A histidine sits in a helix beside two phenylalanines, with a tyrosine just beyond. This aromatic cluster marks the site we are looking at, on a bacterial HNH domain-containing protein, and our binder is an antibody Fv.

Here is the target: MPTTAAQHCMLCQRQVELTFHHLIPRKMHRRAFFKKHYDKAQLQAGIMLCRLCHKTIHRFYDEMTLAKEYNSLALLLTSEKVQQHIEWAKKQR

And here is the starting design: VH: EVQLVESGGGLVQPGGSLRLSCAASGFTGGYGFIHWVRQAPGKGLEWVARIDQLFQLTRYADSVKGRFTISADTSKNTAYLQMNSLRAEDTAVYYCARTDLSLYPPQQYFEYWGQGTLVTVSS VL: DIQMTQSPSSLSASVGDRVTITCRASQDISVSGFNLLAWYQQKPGKAPKLLIYWGDELQSGVPSRFSGSGSGTDFTLTISSLQPEDFATYYCQQAKTKLRTFGQGTKVEIK

This is the structural model for those sequences.
Amino acid sequence: MPTTAAQHCMLCQRQVELTFHHLIPRKMHRRAFFKKHYDKAQLQAGIMLCRLCHKTIHRFYDEMTLAKEYNSLALLLTSEKVQQHIEWAKKQR
Amino acid sequence: EVQLVESGGGLVQPGGSLRLSCAASGFTGGYGFIHWVRQAPGKGLEWVARIDQLFQLTRYADSVKGRFTISADTSKNTAYLQMNSLRAEDTAVYYCARTDLSLYPPQQYFEYWGQGTLVTVSS
Amino acid sequence: DIQMTQSPSSLSASVGDRVTITCRASQDISVSGFNLLAWYQQKPGKAPKLLIYWGDELQSGVPSRFSGSGSGTDFTLTISSLQPEDFATYYCQQAKTKLRTFGQGTKVEIK
């Protein structure tokens, strides 16, 4: 049996409509530092987030901070702001 | 093959300074954090500090803030721990350890460890 | 800070025994459905070795006799049939915060 496609937000785990979040935001892809240190596959990498979670992390952190400090799911999950948001968001519809 | 090799340990008097090195080889890319974890004789593990080799982002345990400085030379694939104002309670084996933060999945755990270097702070 | 408390501090066991070690976090260490807990094995004079991550996922190369379970604040490492090479000290570690915290360790000794 093939795996059932589960489409959950990678942060809050709700089954709602999802958007794609570039772990290194696209605005940074044209910066020389990022072009030097990351290949195309790494720059295009991302996770599926609901709109609420996607907007929230961009409200918490600017694109440079996301690209440097929170450029993986593992790093995002260590953010106290993101953790508090997840606790609230998982209870929403 | 992935390797981490610590060096620079030794005997030092209280108030003294020592610089530890962690040379990494066999790793690809600059995604990982280099961490220092110490273990006092007969005691458990204590996390000390980390640095992102690429962006030079640092974090320190409260017990060493202001006394220890972690740094990295990306061209040499080496991290350093500068330890100043050393105290007897800093006596420990110091391990360097690395997490590989691939973009998926979360790998915040210490997958790679060196063999440690002993620091003894004693009169 | 999140404190990690292991139980027992030490135990004696024979080859073939089933061994259970527990780890309790001072607060819930689950985030986004992940249990952010790891288990390490350390033999005398050696560096620690990662055994289990996410509370129950076996690291590559680790024998299947090791397993992890639990969620929230209470976690268990189980060795289903103890082997001679398993006599070591075991540590749990939380990864919920940027400041990592280890349990105090559990020493498994030969009876």

H: and L: mark the antibody's heavy and light chains, and unprefixed residues are the target's. Numbering is sequential along each chain, with no antibody scheme applied. Every structure is computed, and every effect comes from a model's assessment of the interface, with nothing measured. Each variant is made from the running best and compared with it.

## Proline in CDR-H3

We begin with H:p.Pro106Ser, which comes out level in the prediction. The proline packs against Ala74, while the serine finds no lasting partner, and L:Leu36 picks up Leu77. The proline's contact seems dispensable, and the starting design remains the running best.

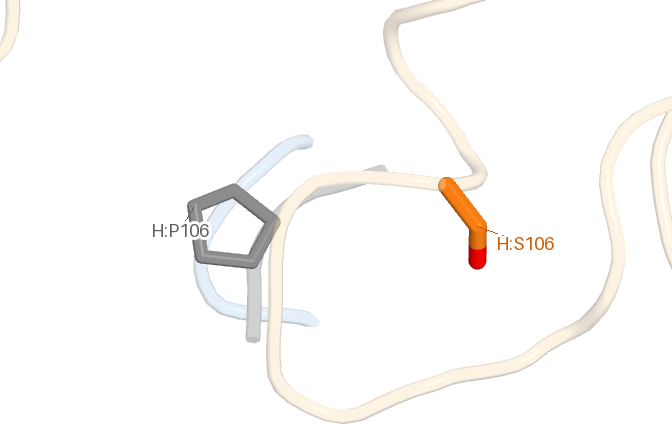
H:p.Pro106Ser, with the old binder laid onto the new pose, shows the old side chain in gray and the new in orange, while target residues, blue in close-ups, are too distant to appear. Dashes in these pictures mark polar contacts in a single prediction; the discussion ignores those that don't recur across predictions.

## Tryptophan in CDR-L1

With L:p.Phe34Trp, the modelled interface deteriorates. Both rings rest on Leu73 and Leu77, and tryptophan adds a hydrogen bond to the Met10 backbone. But nearby L:Ser32 loses its own bond there, its packing on Leu11 and a bond to Gln13. Despite gains, including a serine bond to the Cys12 backbone, the bigger ring may be unsettling its neighbour.

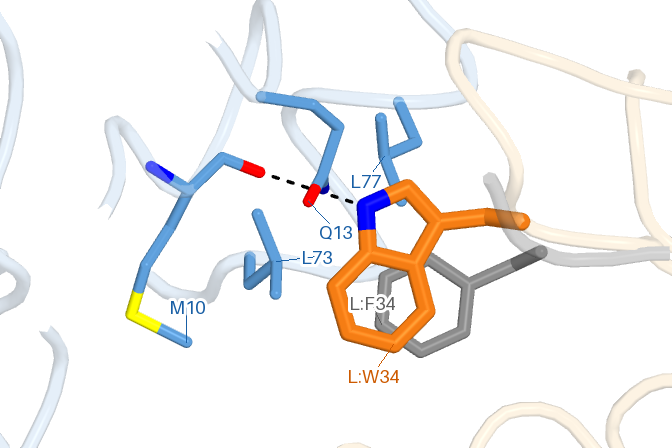
L:p.Phe34Trp is shown with Met10, Gln13, Leu73 and Leu77.

## Methionine at H:57

H:p.Leu57Met leaves the prediction about where it was. In CDR-H2, either side chain lies against Lys68 and Glu69. Charged residues have nonpolar stems, and both leucine and methionine can plausibly cover them. We keep the leucine.

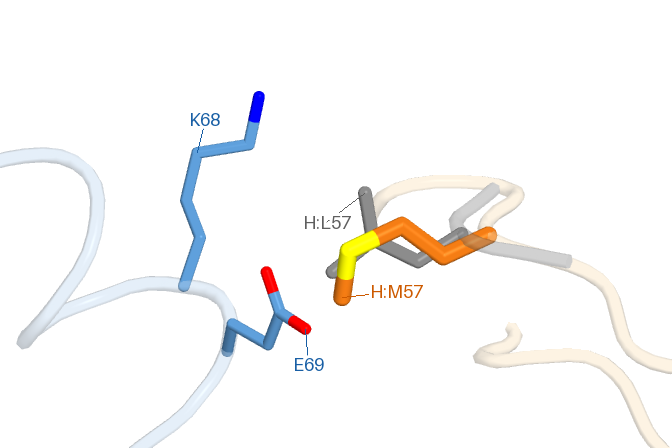
H:p.Leu57Met appears beside Lys68 and Glu69.

## Tyrosine in CDR-H3

Next is H:p.Tyr104Leu, and again the modelled interface holds steady. Tyrosine packs on Met10, whereas leucine only grazes Gly46 and Ile47. An aromatic ring appears unnecessary here, though the change earns no place in the running best.

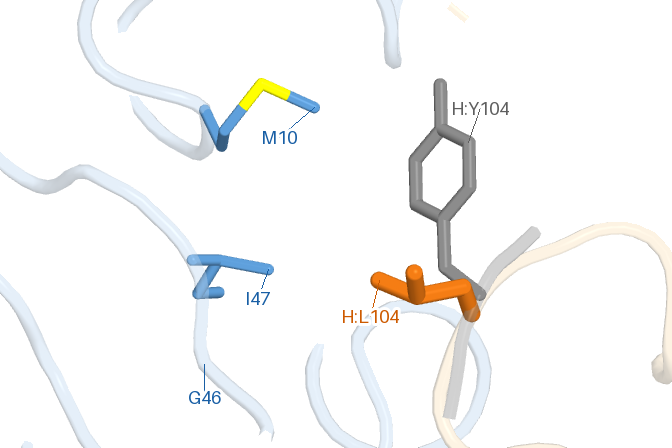
H:p.Tyr104Leu is drawn with Met10, Gly46 and Ile47.

## CDR-H2 with CDR-L1

The variant H:p.Leu54Val + L:p.Ser32Thr + L:p.Phe34Lys comes out far behind in the prediction, with no reliable pose. Originally, H:Leu54 meets Phe33, His37 and Tyr38, L:Ser32 hydrogen-bonds to the loop around Leu11, and L:Phe34 covers Leu73 and Leu77. A shorter side chain, an extra methyl or a charge facing leucines could each be costly, and we cannot separate them.

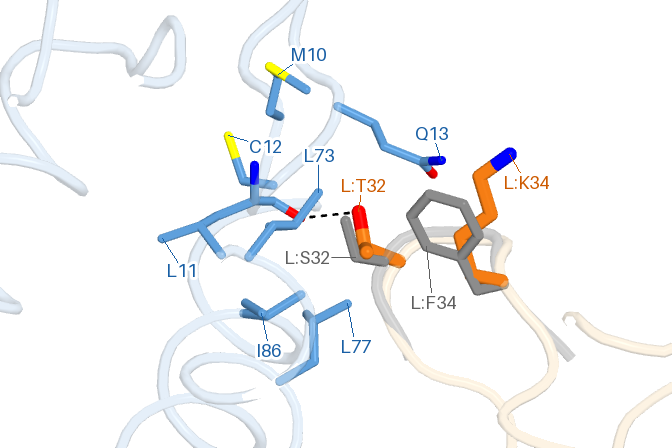
L:p.Ser32Thr + L:p.Phe34Lys are shown with Met10 through Gln13, Leu73, Leu77 and Ile86.

## Lysine in CDR-L3

Under L:p.Lys98Leu, the modelled interface deteriorates sharply. The lysine packs along Tyr70 and hydrogen-bonds to both that residue and the Thr78 backbone. With leucine, the model cannot place the antibody with confidence. Leucine is shorter and has no polar tip, so reach and hydrogen bonding probably matter here.

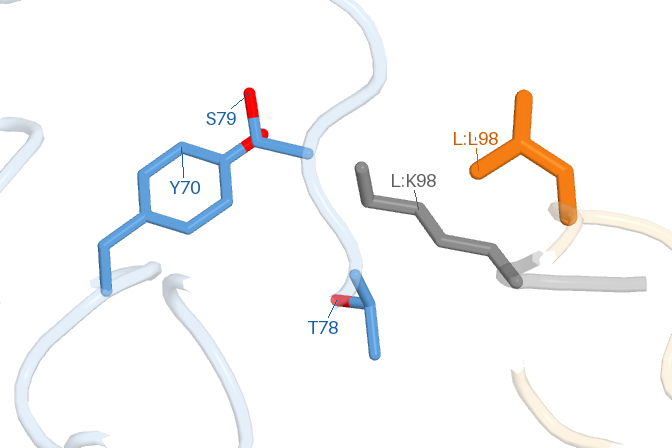
L:p.Lys98Leu appears with Tyr70, Thr78 and Ser79.

## Methionine at H:54

H:p.Leu54Met falls far behind in the prediction. Leucine's fit against Phe33, His37 and Tyr38 gives way to an uncertain pose. The same swap is tolerated at H:57, but this aromatic cluster seems to select for shape as well as hydrophobicity.

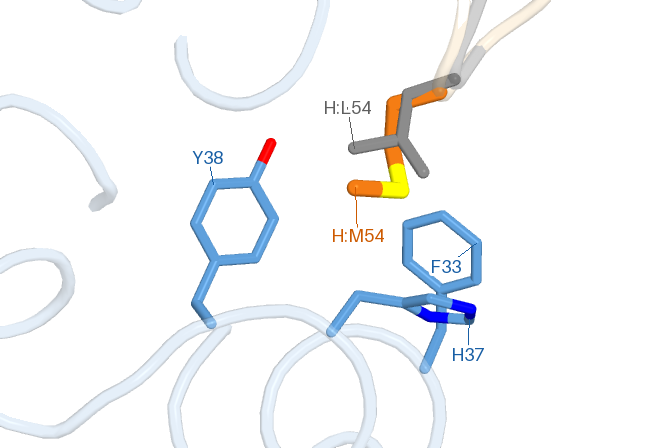
H:p.Leu54Met is drawn against Phe33, His37 and Tyr38.

## A stretch of CDR-H3

With H:p.Tyr104Ile + H:p.Pro105Leu + H:p.Pro106Ser, the modelled interface improves, and this becomes the running best. The old contacts with Met10 and Ala74 give way to light touches: isoleucine near Ile47 and Ser72 through Ala74, serine near Ser72 and Ala74. Position H:105 has no steady partner before or after.

These contacts hardly explain the gain. Removing both prolines may let the loop settle differently, but the serine change alone is neutral and neither of the others is tested by itself.

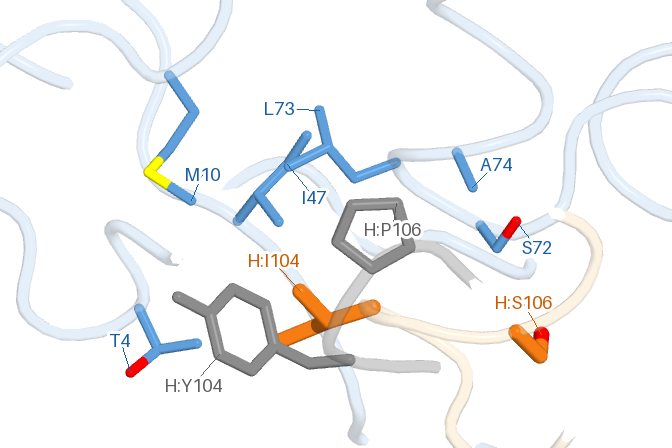
H:p.Tyr104Ile + H:p.Pro106Ser are shown with Thr4, Met10, Ile47 and Ser72 through Ala74.

## Glutamate, glutamine and tryptophan

H:p.Asp52Glu + H:p.Leu103Gln + L:p.Ser32Trp lands far behind in the prediction, without a trustworthy pose. In the running best, H:Asp52 brushes Lys68, while H:Leu103 packs on Gln42 and bonds backbone to backbone with Leu73. L:Ser32 sits against Leu11 and Ile86, bonding to Gln13 and the Leu11 backbone. Tryptophan may crowd that spot, though any of the changes could contribute.

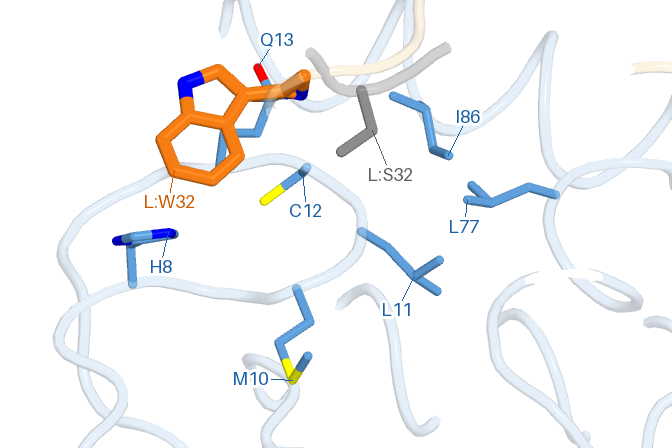
L:p.Ser32Trp appears with His8, Met10 through Gln13, Leu77 and Ile86.

## Phenylalanine in CDR-H2

After H:p.Phe55Leu, the modelled interface deteriorates badly. Phenylalanine spans Phe33, Phe34 and Lys68, and leucine keeps all but Phe34. The hydrogen bond from H:Tyr31 to His37 also disappears. A broad ring apparently fills this aromatic surface better, and may steady the neighbouring loop.

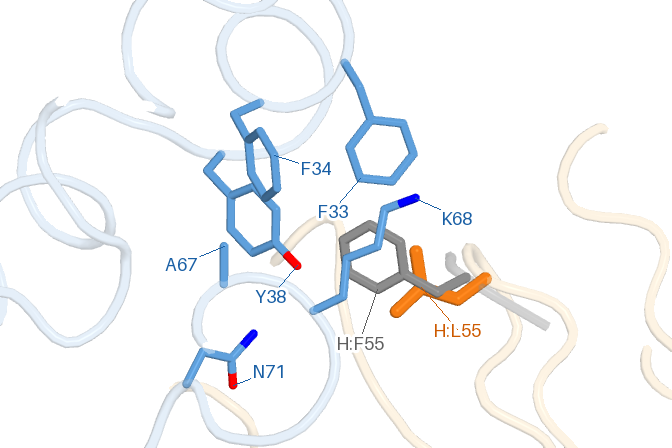
H:p.Phe55Leu is drawn with Phe33, Phe34, Tyr38, Ala67, Lys68 and Asn71.

## Across the heavy-chain loops

The prediction puts H:p.Phe33Asn + H:p.Leu54Tyr + H:p.Leu105Met far behind. Asparagine gives up the phenylalanine's packing on Leu75, and tyrosine keeps Phe33 and His37 but misses Tyr38. Neither residue at H:105 makes steady contact, and H:Tyr31 lets go of His37. Lost nonpolar packing is a plausible cause, though no single change can be blamed.

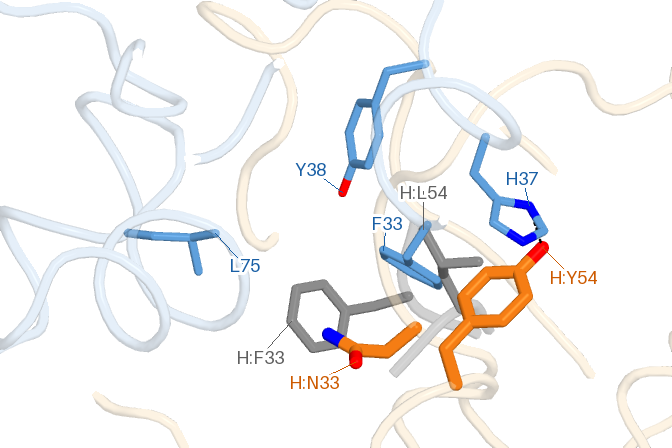
H:p.Leu54Tyr + H:p.Phe33Asn are shown with Phe33, His37, Tyr38 and Leu75.

## Serine, proline and isoleucine

For H:p.Gly29Ser + H:p.Leu57Pro + L:p.Lys96Ile, the modelled interface deteriorates. Where glycine only skims Gln42, serine hydrogen-bonds to it and to Asp39. In CDR-L3, isoleucine preserves the lysine's packing and backbone bond with Gln83. Proline, however, abandons Lys68 and Glu69, making it the likeliest suspect, though an unproven one.

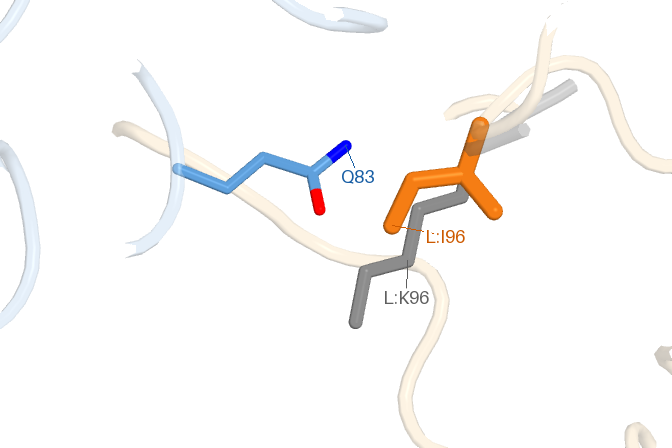
L:p.Lys96Ile appears beside Gln83.

## Proline, serine and isoleucine

H:p.Asp52Pro + H:p.Leu54Ser + L:p.Phe34Ile comes out far behind in the prediction. Proline trades a faint contact with Lys68 for packing on Glu69, and serine leaves the aromatic cluster for Glu69 too. Isoleucine only grazes the leucines that L:Phe34 covers. H:Tyr31 loses His37 and H:Phe55 loses Phe33, so the grip seems to loosen on both chains despite new contacts with Ile24 and Gln13.

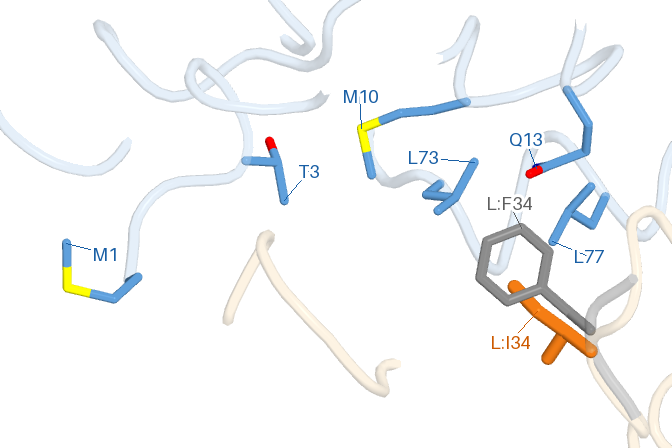
L:p.Phe34Ile is drawn with Met1, Thr3, Met10, Gln13, Leu73 and Leu77.

## CDR-H1 with CDR-L3

Now take H:p.Gly29Ser + H:p.Tyr31Arg + L:p.Thr97Lys, which trails in the prediction. This time the serine finds no partner, losing even glycine's touch on Gln42. Tyrosine packs on and bonds to His37, whereas arginine bonds to its backbone and leans on Tyr38. Lysine swaps threonine's slight contact with Thr78 for a salt bridge to Glu80. Exposed salt bridges often contribute little, and this one may not repay the lost ring.

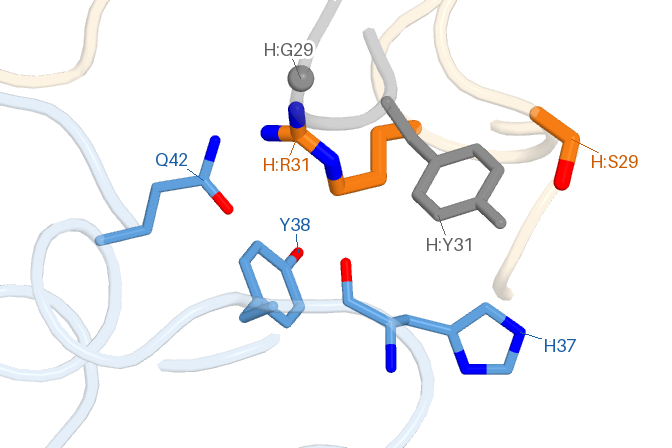
H:p.Tyr31Arg + H:p.Gly29Ser are shown with His37, Tyr38 and Gln42.

## Valine in CDR-L1

L:p.Val31Ala makes the modelled interface deteriorate steeply. Valine touches Leu77 and Gln83, and alanine reaches only Leu77. Next door, L:Ser32 shifts its packing from Ile86 to Leu77, while H:Tyr31 gains Tyr38. The effect is large for two methyl groups, suggesting that valine helps seat the whole loop.

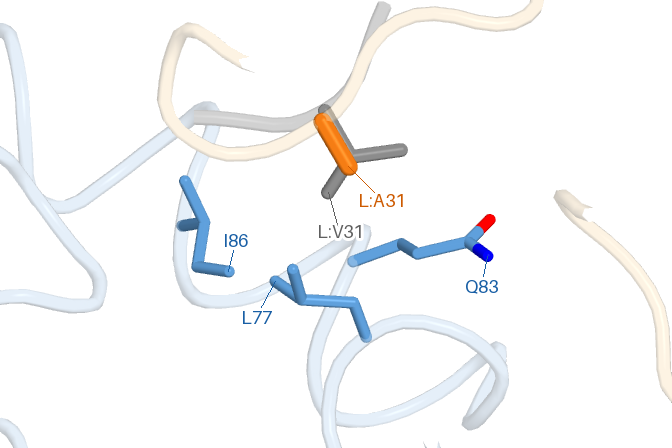
L:p.Val31Ala appears with Leu77, Gln83 and Ile86.

## Leucine in CDR-L1

L:p.Leu36Phe comes out ahead in the prediction and becomes the running best. Both side chains pack on Leu77, so the differences lie around them. H:Leu105 now meets Leu73, L:Trp54 meets Ala74, and L:Lys98 meets Glu69, although L:Ser32 loses its packing and a bond to Gln13. The larger ring may seat both chains more snugly on this hydrophobic helix.

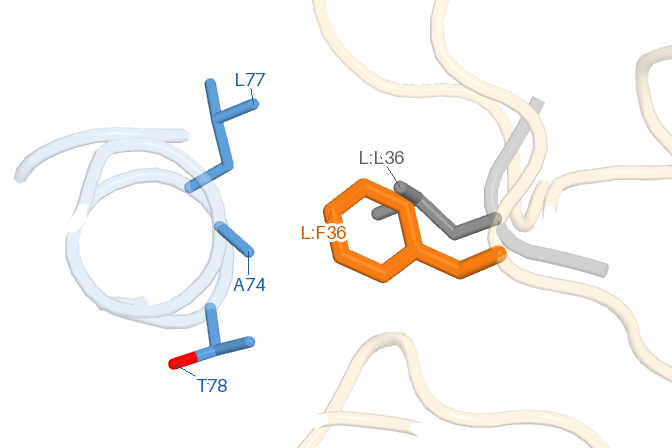
L:p.Leu36Phe is drawn with Ala74, Leu77 and Thr78.

## Threonine in CDR-L3

With L:p.Thr97Leu, the modelled interface deteriorates. Threonine lies just within reach of Thr78, and leucine has no steady partner. So small a difference in contacts leaves the result unexplained, and we keep the threonine.

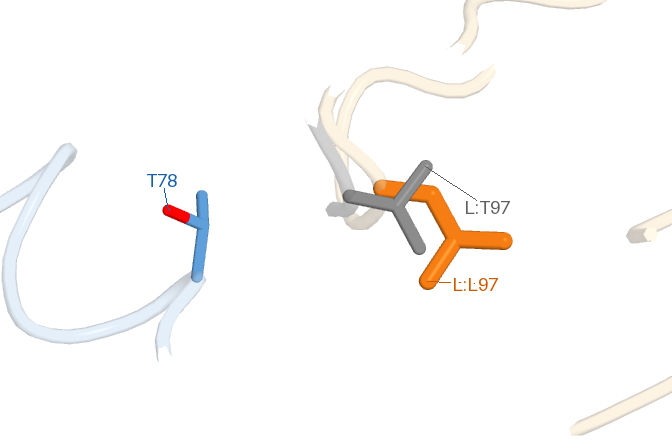
L:p.Thr97Leu appears beside Thr78.

## What the target asks for

The best design overall carries H:p.Tyr104Ile + H:p.Pro105Leu + H:p.Pro106Ser + L:p.Leu36Phe. It comes out far ahead of the start in the prediction, with a moderately confident interface.

Here is its sequence: VH: EVQLVESGGGLVQPGGSLRLSCAASGFTGGYGFIHWVRQAPGKGLEWVARIDQLFQLTRYADSVKGRFTISADTSKNTAYLQMNSLRAEDTAVYYCARTDLSLILSQQYFEYWGQGTLVTVSS VL: DIQMTQSPSSLSASVGDRVTITCRASQDISVSGFNFLAWYQQKPGKAPKLLIYWGDELQSGVPSRFSGSGSGTDFTLTISSLQPEDFATYYCQQAKTKLRTFGQGTKVEIK

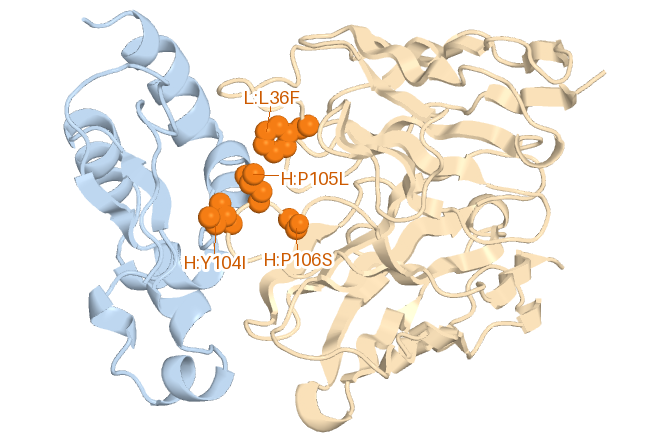
The whole final complex has the target in pale blue, the binder in pale orange and side chains that differ from the start as orange spheres.

At the aromatic cluster, the predictions favor branched leucine at H:54 and a phenylalanine ring at H:55. H:Tyr31 on His37 and H:Phe33 on Leu75 look worth keeping, though they are changed only in combinations. Against Lys68 and Glu69, H:57 accepts leucine or methionine, and the untested H:Arg59 supplies a salt bridge to Glu69.

Along the helix bearing Leu73 and Leu77, they favor fitted hydrophobic side chains: valine at L:31 and phenylalanine at L:34 and L:36, joined by the Ile-Leu-Ser stretch of CDR-H3. At the polar edges, they favor lysine's long, hydrogen-bonding side chain at L:98, and appear to suit a small serine at L:32 and threonine at L:97.

The predictions argue against shrinking L:Val31 or H:Phe55, enlarging L:Phe34, stripping the polar tip from L:98, or treating hydrophobic residues as interchangeable at H:54. They also discourage giving up established packing for a new hydrogen bond or salt bridge.